The target is a tail fiber domain-containing protein from Vibrio, and the sequence shown may be only one of its domains.

Target sequence: MNNFIVSIVSICAIYSGAAQANIGGICCPFSDSSMKNSISSLTYSEASQVLKLDSKKYTWKEDGSKDIGFIAQDVEKLFPELVHEREGKKTVDYDKLIAPILTIIKQQQAQIDILEDRINKNKH

The binder is a minibinder of 90 residues, and this is the design everything starts from.

Starting design: GGSSSMASLIALLQKQQANNQALLKILSNGSEDSAEELKALLKAMDDDDDDDDDDDDDDDSSSSDAMAALFKMAQKQRKEPKKLLKKAIQ

The predicted pose of the binder on its target:
Amino acid sequence: MNNFIVSIVSICAIYSGAAQANIGGICCPFSDSSMKNSISSLTYSEASQVLKLDSKKYTWKEDGSKDIGFIAQDVEKLFPELVHEREGKKTVDYDKLIAPILTIIKQQQAQIDILEDRINKNKH
Amino acid sequence: GGSSSMASLIALLQKQQANNQALLKILSNGSEDSAEELKALLKAMDDDDDDDDDDDDDDDSSSSDAMAALFKMAQKQRKEPKKLLKKAIQ
């Protein structure tokens, strides 16, 4: 009994040190550059494919609740890397859409600035 | 949750892209008939954006702070072409 309790405490203490490094991965996924190859900027041409997605509204069969989202099969046609399969059902990694969305927002702001400049020149 | 917030954000960006392209096309075609086309675009934008006058109370409890920030940026961007369009009509 006492040896088993001491072993568990010792393992937890050592593992707690290593687990503290891993706890950051639970809430915050790793993204360090040393873990990545072939890093390049996401172009607007690549990011704008997100604008081809068709937002759907639907009713869940399980509880009748209404929701808005994407159909996984539609996402898979454009971004197969965002679609995974679990137990015969497809899932979508929505969080990875944040990066292309930022690229799109930046480009749309640039388009608005161009429109403003053209309107100001046309009024003169 | 987070999936419905993401879909709503992408839908906003799709509308913004369409509005920007429509406005750019009208401004590229020349000035003579532009006023009627600009008024028609403004009317279409108003019809799409009902009930979107003041969303300060919209406390989006999405799963990420980055998502909420992007949503607010997209909502603010949506108002800029409308302001430009009203300026161009006057």

The starting binder lays two helices, its first and third, against the target. Most of what they touch is a long target helix running from about Tyr94 to Lys123. The middle of the binder's first helix places Leu13 among target residues Ile101, Ile104 and Ile105, while its Gln14 and Gln17 hydrogen-bond to the target near Leu51, Leu53, Tyr44 and Gln108. The binder's third helix runs beside it, from Leu70 near target Ile98 to Ala88 on target Ile119. Structures and outcomes alike are computed from a structural model: plausible, but not verified by any measurement. Each candidate below is compared with the parent, meaning the best design so far, and replaces it only if predicted to be better.

Problem: Estimate whether M6V, L13H, L24Y and Q77I, made together in the starting design, improve, impair or maintain binding.

Solution: They likely impair it, by a large predicted margin, so the parent stays. In the parent, Met6 packs on target Tyr94, Leu97 and Ile101, Leu13 on the three isoleucines, Leu24 on Leu115 and Arg118, and Gln77 bonds to Gln109 and the backbone of Ile105. The candidate's placement on the target is too uncertain to read new contacts. Polar His13 may suit the isoleucines poorly, but four changes came together and none can be singled out.

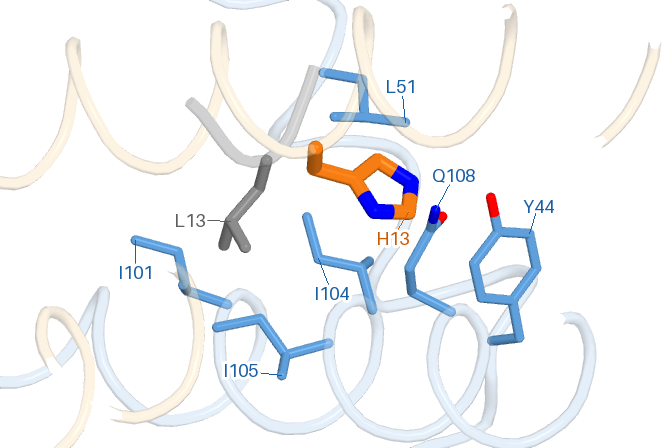
Close-up of L13H, with the old side chain gray, the new one orange and target residues including Ile101, Ile104, Ile105 and Gln108 blue. Throughout, dashed lines are the polar contacts of just the one model drawn; some don't hold up in repeat predictions, and the text doesn't count them.

Problem: How is binding affected by L23H with L84A?

Solution: Negatively, and the predicted drop is large; the parent stays. Leu23, on the first helix, packs on target Leu115, and Leu84, on the third, packs on Leu115 and Glu116. Again the model gives no trustworthy placement for the candidate. Both changes take greasy surface away from Leu115, which may be part of the trouble, though the pair can't be separated here.

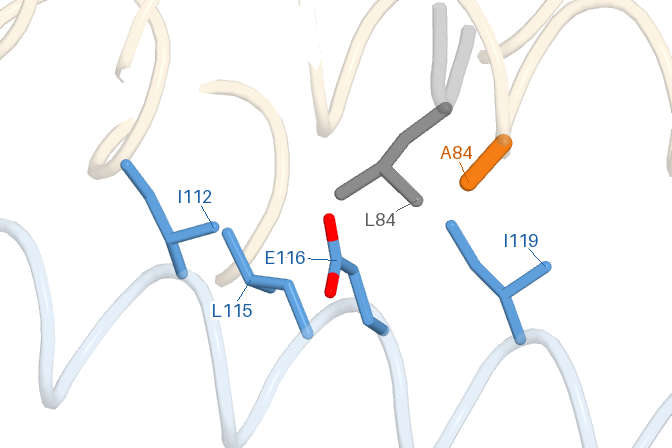
Close-up of L84A with target residues Ile112, Leu115, Glu116 and Ile119.

Problem: Say what S3T and L13E do to the interaction with the target.

Solution: They are predicted to loosen it, plainly though not drastically, and the parent stays. Thr3 keeps Ser3's packing on target Tyr94 and adds a hydrogen bond to the backbone of Ile68. Glu13 gains a side-chain bond to Gln108 and keeps the one from its own backbone, but it no longer packs on Ile101 or Ile104. Binder Asn20 also loses its bond to Gln111. A charged side chain among isoleucines is probably a poor trade.

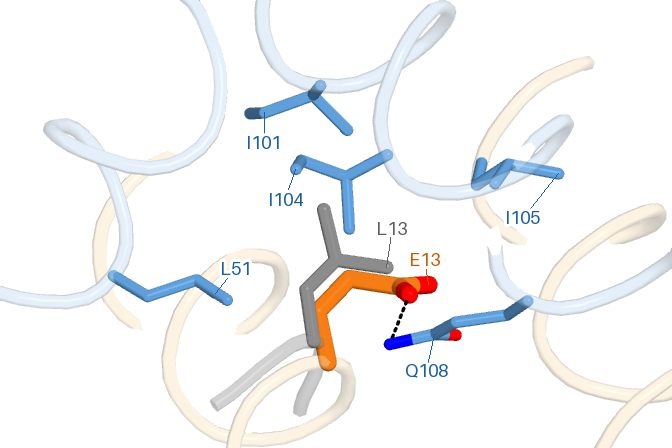
Close-up of L13E with target residues Leu51, Ile101, Ile104, Ile105 and Gln108.

Problem: Give a verdict on I10Y with L13I: tighter, looser or same binding?

Solution: Looser, by a large predicted margin, so the parent stays. Ile10 packs on target Val50, Phe70 and Ile101, one turn before Leu13 on the same helix. The candidate has no dependable pose, so its contacts can't be compared. Tyrosine is bulkier and more polar than isoleucine and may not fit this pocket; whether L13I also does harm is left open.

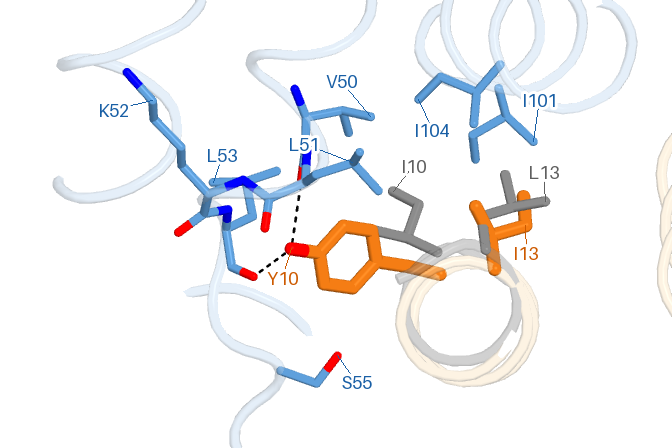
Close-up of I10Y and L13I with target residues including Val50, Leu51, Ile101 and Ile104.

Problem: Estimate whether L13M, Q14Y, L24A and A88E improve, impair or maintain binding.

Solution: They likely impair it, again heavily, and the parent stays. Gln14 bonds to the target backbone at Leu51 and Leu53, Leu24 packs on Leu115 and Arg118, and Ala88 rests on Ile119. The model cannot settle where this candidate sits. Tyr14 may be too large to replace glutamine's bonds, and Ala24 offers less surface, but the blame can't be divided among four changes.

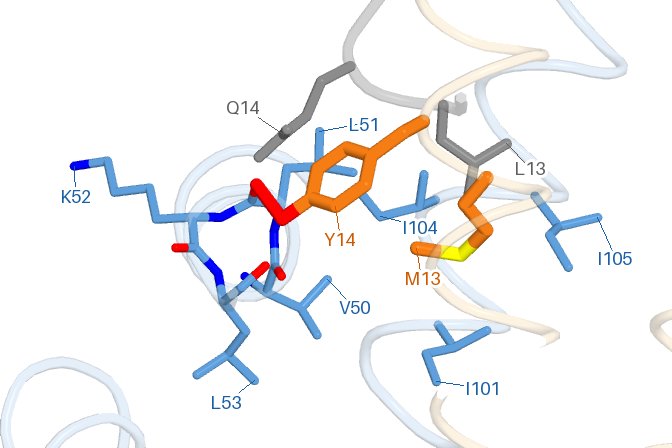
Close-up of L13M and Q14Y with target residues including Leu51, Leu53, Ile101, Ile104 and Ile105.

Problem: How is binding affected by M6F with E80R?

Solution: Positively, by a plain predicted margin, so both changes are carried forward in a new parent. Phe6 keeps Met6's contacts with target Tyr94, Leu97 and Ile101 and adds Ile98. Arg80 gives up Glu80's bond to Gln109, still packs on Ile112, and forms salt bridges with Asp113 and Glu116. Nearby, Gln77 swaps its bond to the Ile105 backbone for one to Gln108. Placing positive charge opposite two acids probably helps, though the pair's shares are unknown.

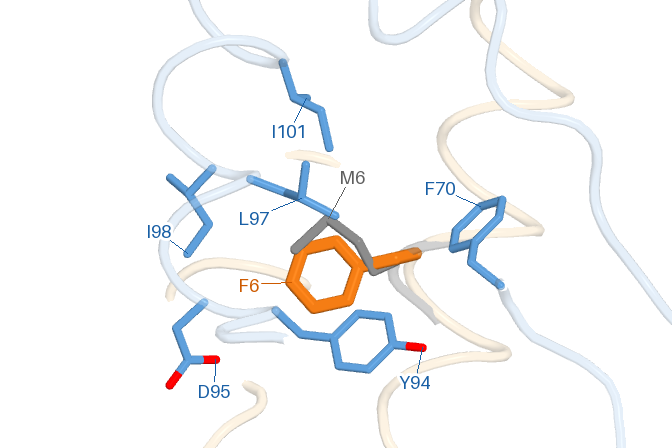
Close-up of M6F with target residues Phe70, Tyr94, Asp95, Leu97, Ile98 and Ile101.

Problem: Say what Q77N and P81L do to the interaction with the target.

Solution: They are predicted to tighten it, by a large margin, and both join the parent. Asn77 bonds to the backbone of target Ile105, where Gln77 had bonded to Gln108, and it packs on Gln109 as well as Ile112. Leu81 packs on Ile112, just as Pro81 did. Binder Asn20 gains a bond to the backbone of Gln108, while Lys87 stops packing on Ile119. These shifts look too modest to account for so large a gain.

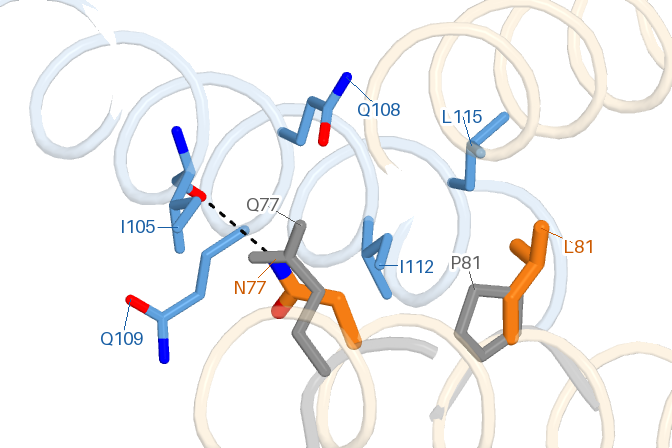
Close-up of Q77N and P81L with target residues Ile105, Gln108, Gln109, Ile112 and Leu115.

Problem: Give a verdict on L70Y with R80H: tighter, looser or same binding?

Solution: About the same, by prediction, so the parent stays. Tyr70 still packs on target Ile98, Leu102 and Ile105 but loses Ile101. His80 keeps its packing on Ile112 and a hydrogen bond to Glu116, giving up Arg80's salt bridges with Asp113 and Glu116. Asn20 no longer packs on Leu115. Much of the original contact survives, which may be why little changes.

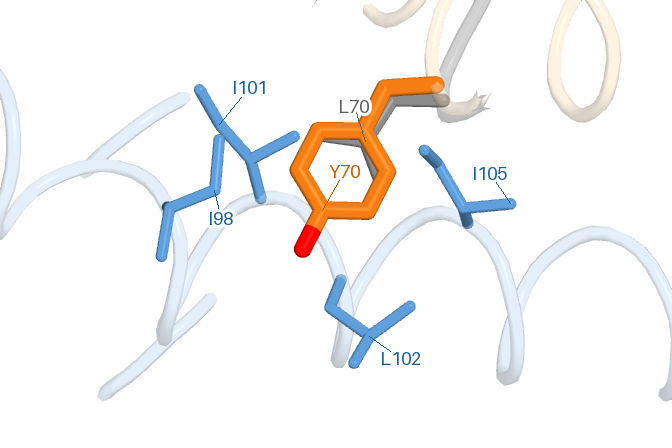
Close-up of L70Y with target residues Ile98, Ile101, Leu102 and Ile105.

Problem: Estimate whether S4Y and A66W improve, impair or maintain binding.

Solution: They likely maintain it, and the parent stays. Ser4 and Ala66 both sit at the edge, only grazing target Ile68 and Ile98. Tyr4 finds no lasting partner, while Trp66 packs properly on Ile98. Phe6 picks up Asp95, but Ser3 loses its bond to the Ile68 backbone and its packing on Tyr94. The large aromatic's gain may simply be offset by those losses.

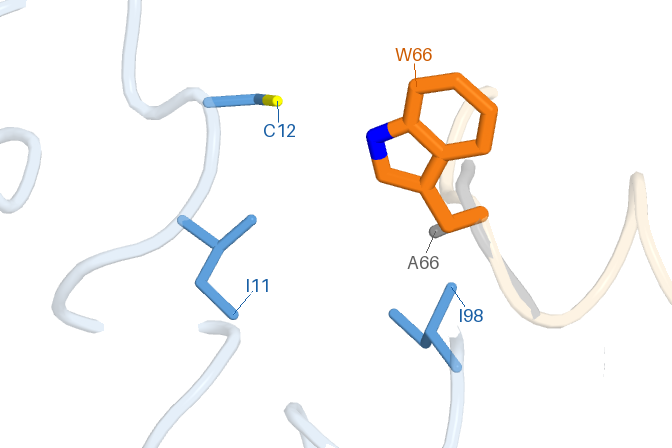
Close-up of A66W, the old binder laid onto the new pose, with target residues Ile11, Cys12 and Ile98.

Problem: How is binding affected by K87L with A88E?

Solution: It isn't, really, according to the prediction; the parent stays. Lys87, near the end of the third helix, loses its bond to target Asn120 when it becomes leucine, though the backbone of Leu87 bonds to Lys123. Glu88 keeps Ala88's packing on Ile119 and adds a salt bridge with Lys123, a sensible match of charges. Ala7 also packs on Gly69. The gains on paper don't turn into a predicted advantage.

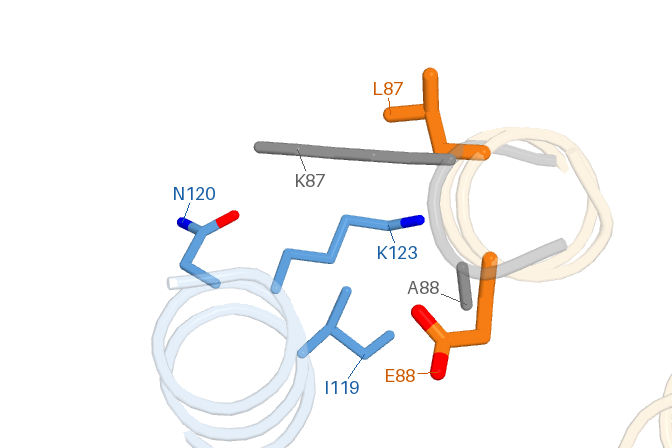
Close-up of A88E and K87L with target residues Ile119, Asn120 and Lys123.

Problem: Say what S3K, A7L, Q75R and L84H do to the interaction with the target.

Solution: They are predicted to tighten it, plainly, and all four are carried into the new parent. Lys3 keeps Ser3's contacts with Tyr94 and the Ile68 backbone, and adds a hydrogen bond to Tyr58 and a salt bridge with Asp67. Leu7 packs on Ile68, Gly69 and Phe70, where Ala7 reached only Phe70. Arg75, like Gln75, has no steady contact. His84 keeps Glu116 but drops Leu115 and Ile119. Phe6 gains Asp95. The added charge pairing and greasy surface may help, but no single change earns the credit.

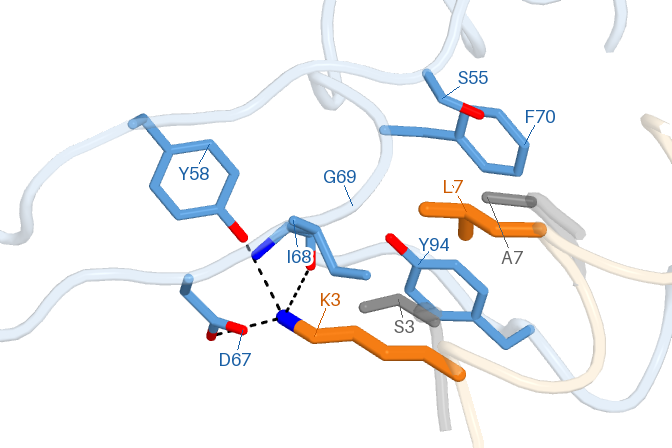
Close-up of S3K and A7L with target residues including Tyr58, Asp67, Ile68, Phe70 and Tyr94.

Problem: Give a verdict on Q17T with H84W: tighter, looser or same binding?

Solution: Looser, by a plain predicted margin, so the parent stays. Thr17 still packs on target Leu51 but loses Gln17's bonds to Tyr44 and Gln108. Trp84 gains packing on Leu115 and Ile119, plus a bond to the backbone of Leu115. Asn77 adds Gln108, yet Asn20, Leu24 and Leu27 lose packing on Leu115, Arg118 and Ile119. The shorter threonine probably can't replace glutamine's two bonds, though tryptophan may contribute to the loss.

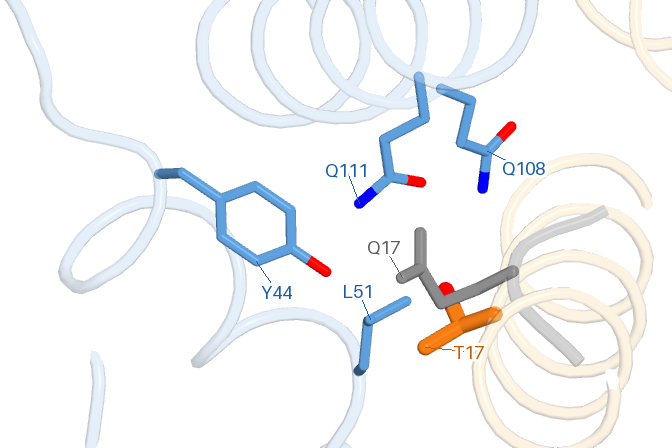
Close-up of Q17T with target residues Tyr44, Leu51, Gln108 and Gln111.

Problem: Estimate whether K3V and M73H improve, impair or maintain binding.

Solution: They likely maintain it, and the parent stays. Val3 keeps only the packing on target Tyr94; the bonds to Tyr58 and the Ile68 backbone and the salt bridge with Asp67 all go. His73 loses Leu102 and merely grazes Ile105, where Met73 had packed. The contacts don't explain why so much can be lost at so little predicted cost.

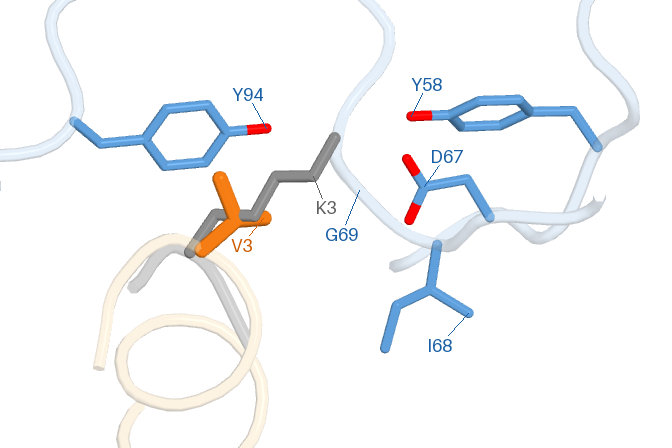
Close-up of K3V with target residues Tyr58, Asp67, Ile68, Gly69 and Tyr94.

Problem: How is binding affected by L7V with K87M?

Solution: It isn't, really, by prediction, and the parent stays. Val7 touches the same target residues as Leu7: Ile68, Gly69 and Phe70. Met87 trades lysine's bond to Asn120 for one from its own backbone to Lys123. Lys3 loses the Ile68 backbone, Gln17 loses Tyr44, and Arg118 is now packed by Leu27 instead of Leu24. Valine is smaller but still greasy, which may be enough here.

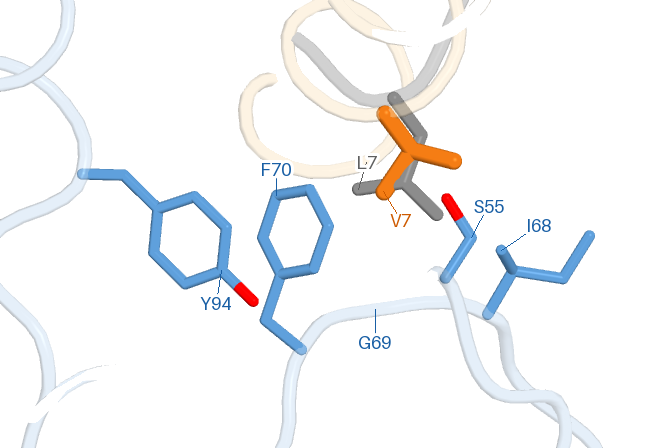
Close-up of L7V, made alongside K87M, with target residues Ser55, Ile68, Gly69, Phe70 and Tyr94.

Problem: Say what L7V and H84L do to the interaction with the target.

Solution: Nothing notable; the interaction is predicted to hold, and the parent stays. Val7 keeps target Gly69 and Phe70 but lets go of Ile68. Leu84 packs on Leu115 and Ile119 as well as on Glu116, the one residue His84 reaches. Lys3 loses its bond to the Ile68 backbone and Gln17 its bond to Tyr44. The extra greasy contact at 84 may be balanced by these losses.

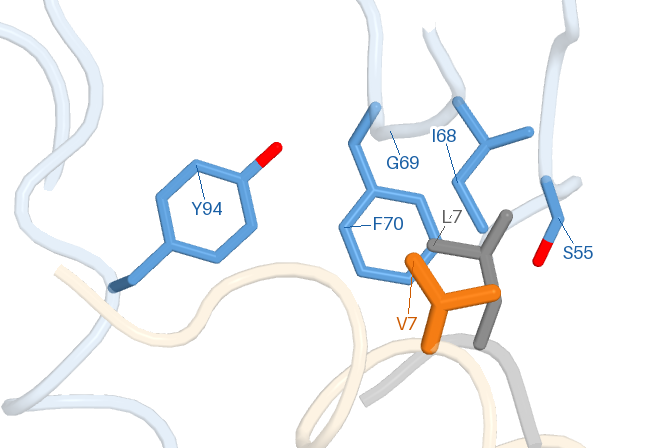
Close-up of L7V, made alongside H84L, with target residues Ser55, Ile68, Gly69, Phe70 and Tyr94.

Problem: Give a verdict on L7V, D47A, K86R and K87R: tighter, looser or same binding?

Solution: The same, as far as the model can tell, so the parent stays. Val7 keeps all of Leu7's contacts and adds target Ser55. Positions 47, on the second helix, and 86 have no steady contact before or after. Arg87 loses the bond to Asn120, but its backbone bonds to Lys123. Ser4 gains packing on Ile68 as Lys3 loses its bond to that residue's backbone. Little of substance changes at the interface, which fits the result.

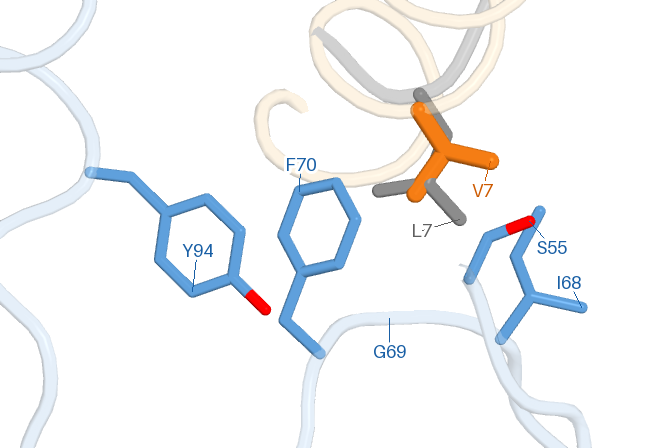
Close-up of L7V, made alongside D47A, K86R and K87R, with target residues Ser55, Ile68, Gly69, Phe70 and Tyr94.

Problem: Estimate whether Q14L and N77S improve, impair or maintain binding.

Solution: They likely impair it, plainly, and the parent stays. Leu14 still packs on target Leu51 but loses Gln14's bonds to the backbone of Leu51 and Leu53. Ser77 loses Asn77's bond to the Ile105 backbone and only skims Gln109 and Ile112. Gln17 also loses Leu51 and Gln108, and Leu81 loses Ile112. Leucine can't make glutamine's side-chain hydrogen bonds, and serine is smaller than asparagine; either may matter, or both.

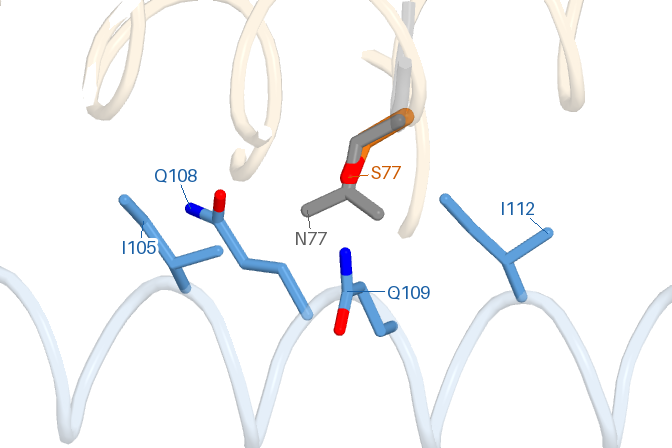
Close-up of N77S with target residues Ile105, Gln108, Gln109 and Ile112.

Problem: How is binding affected by L7V, Q16N, H84L and K87R together?

Solution: It isn't, really, in the prediction; the parent stays. Val7 keeps Leu7's contacts and adds target Ser55, Leu84 regains Leu115 and Ile119, and Arg87 keeps Asn120 while adding a salt bridge with Glu116. Against that, the shorter Asn16 barely reaches Gln108, Lys3 loses the Ile68 backbone, Gln17 loses Tyr44 and Leu24 loses Arg118. Ser4 and Ala74 gain packing on Ile68 and Ile105. Gains and losses may roughly cancel.

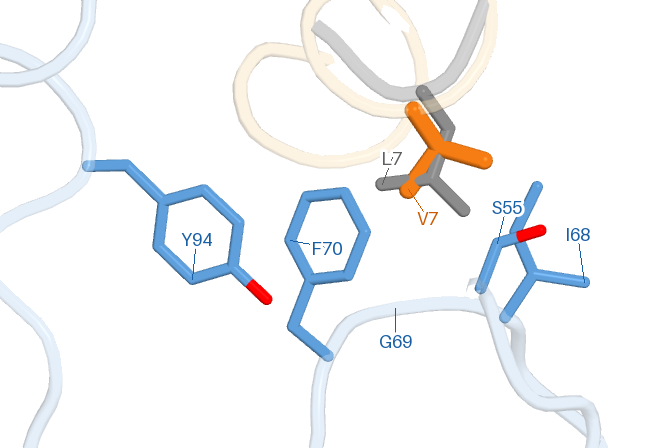
Close-up of L7V, made alongside Q16N, H84L and K87R, with target residues Ser55, Ile68, Gly69, Phe70 and Tyr94.

Problem: Say what R80K and L81I do to the interaction with the target.

Solution: Nothing notable; it is predicted to hold, and the parent stays. Lys80 still packs on target Ile112 and keeps the salt bridge with Asp113, losing only the one with Glu116. Ile81 packs on Ile112 exactly as Leu81 does. Both changes preserve the character of the side chain, positive at 80 and greasy at 81, which may be why little moves.

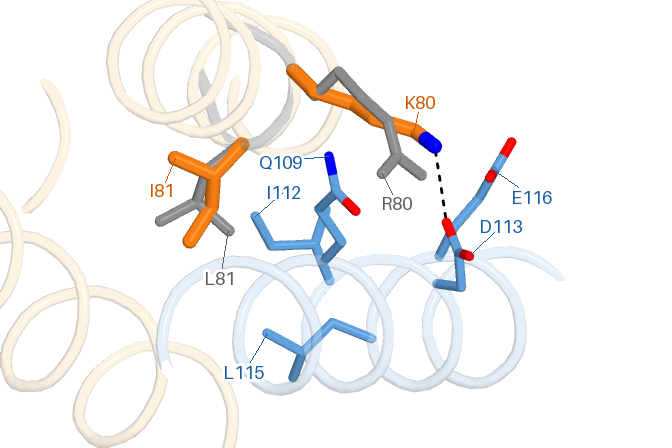
Close-up of R80K and L81I with target residues Gln109, Ile112, Asp113, Leu115 and Glu116.

The best design overall is therefore the parent that S3K, A7L, Q75R and L84H completed, on top of M6F, E80R, Q77N and P81L. It is predicted to bind far better than the starting design, with a confidently placed interface.

Final design: GGKSSFLSLIALLQKQQANNQALLKILSNGSEDSAEELKALLKAMDDDDDDDDDDDDDDDSSSSDAMAALFKMARKNRKRLKKHLKKAIQ

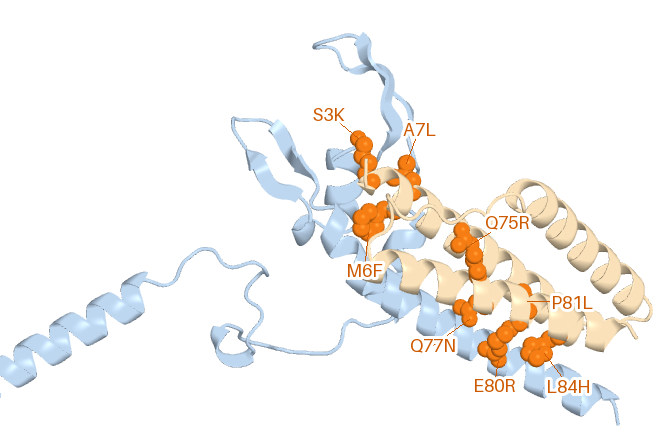
The whole final complex, with the target pale blue, the binder pale orange and the side chains that differ from the start shown as orange spheres.

What does this target want from a binder, then? The predictions favor a greasy first helix along target Ile101, Ile104 and Ile105. Leucine at binder position 13 is the safest choice: every candidate that replaced it fared worse, though always with other changes alongside. Ile10 is best kept too, on the strength of one combined candidate. Phe6, packing on Tyr94, Leu97 and Ile98, belongs to a favorable pair, and position 7 accepts leucine or valine against Ile68 and Phe70.

Beside that strip, the predictions favor long polar side chains that can hydrogen-bond: glutamine at 14, for the backbone of Leu51 and Leu53, and at 17, for Tyr44 and Gln108. Candidates that lost either one did worse, again in company. On the third helix, asparagine at 77 looks better than serine, a greasy residue at 81 suits Ile112, and a positive one at 80 suits Asp113 and Glu116, though histidine is tolerated there.

Lys3 makes attractive contacts with Tyr58 and Asp67, yet valine held up in its place, so it is helpful at most. Positions 84 and 87 are forgiving, with leucine or histidine doing equally well at 84. What to avoid, as far as these predictions go, is charge or polarity at position 13, and trading away the glutamines at 14 and 17 for side chains that can't make their bonds.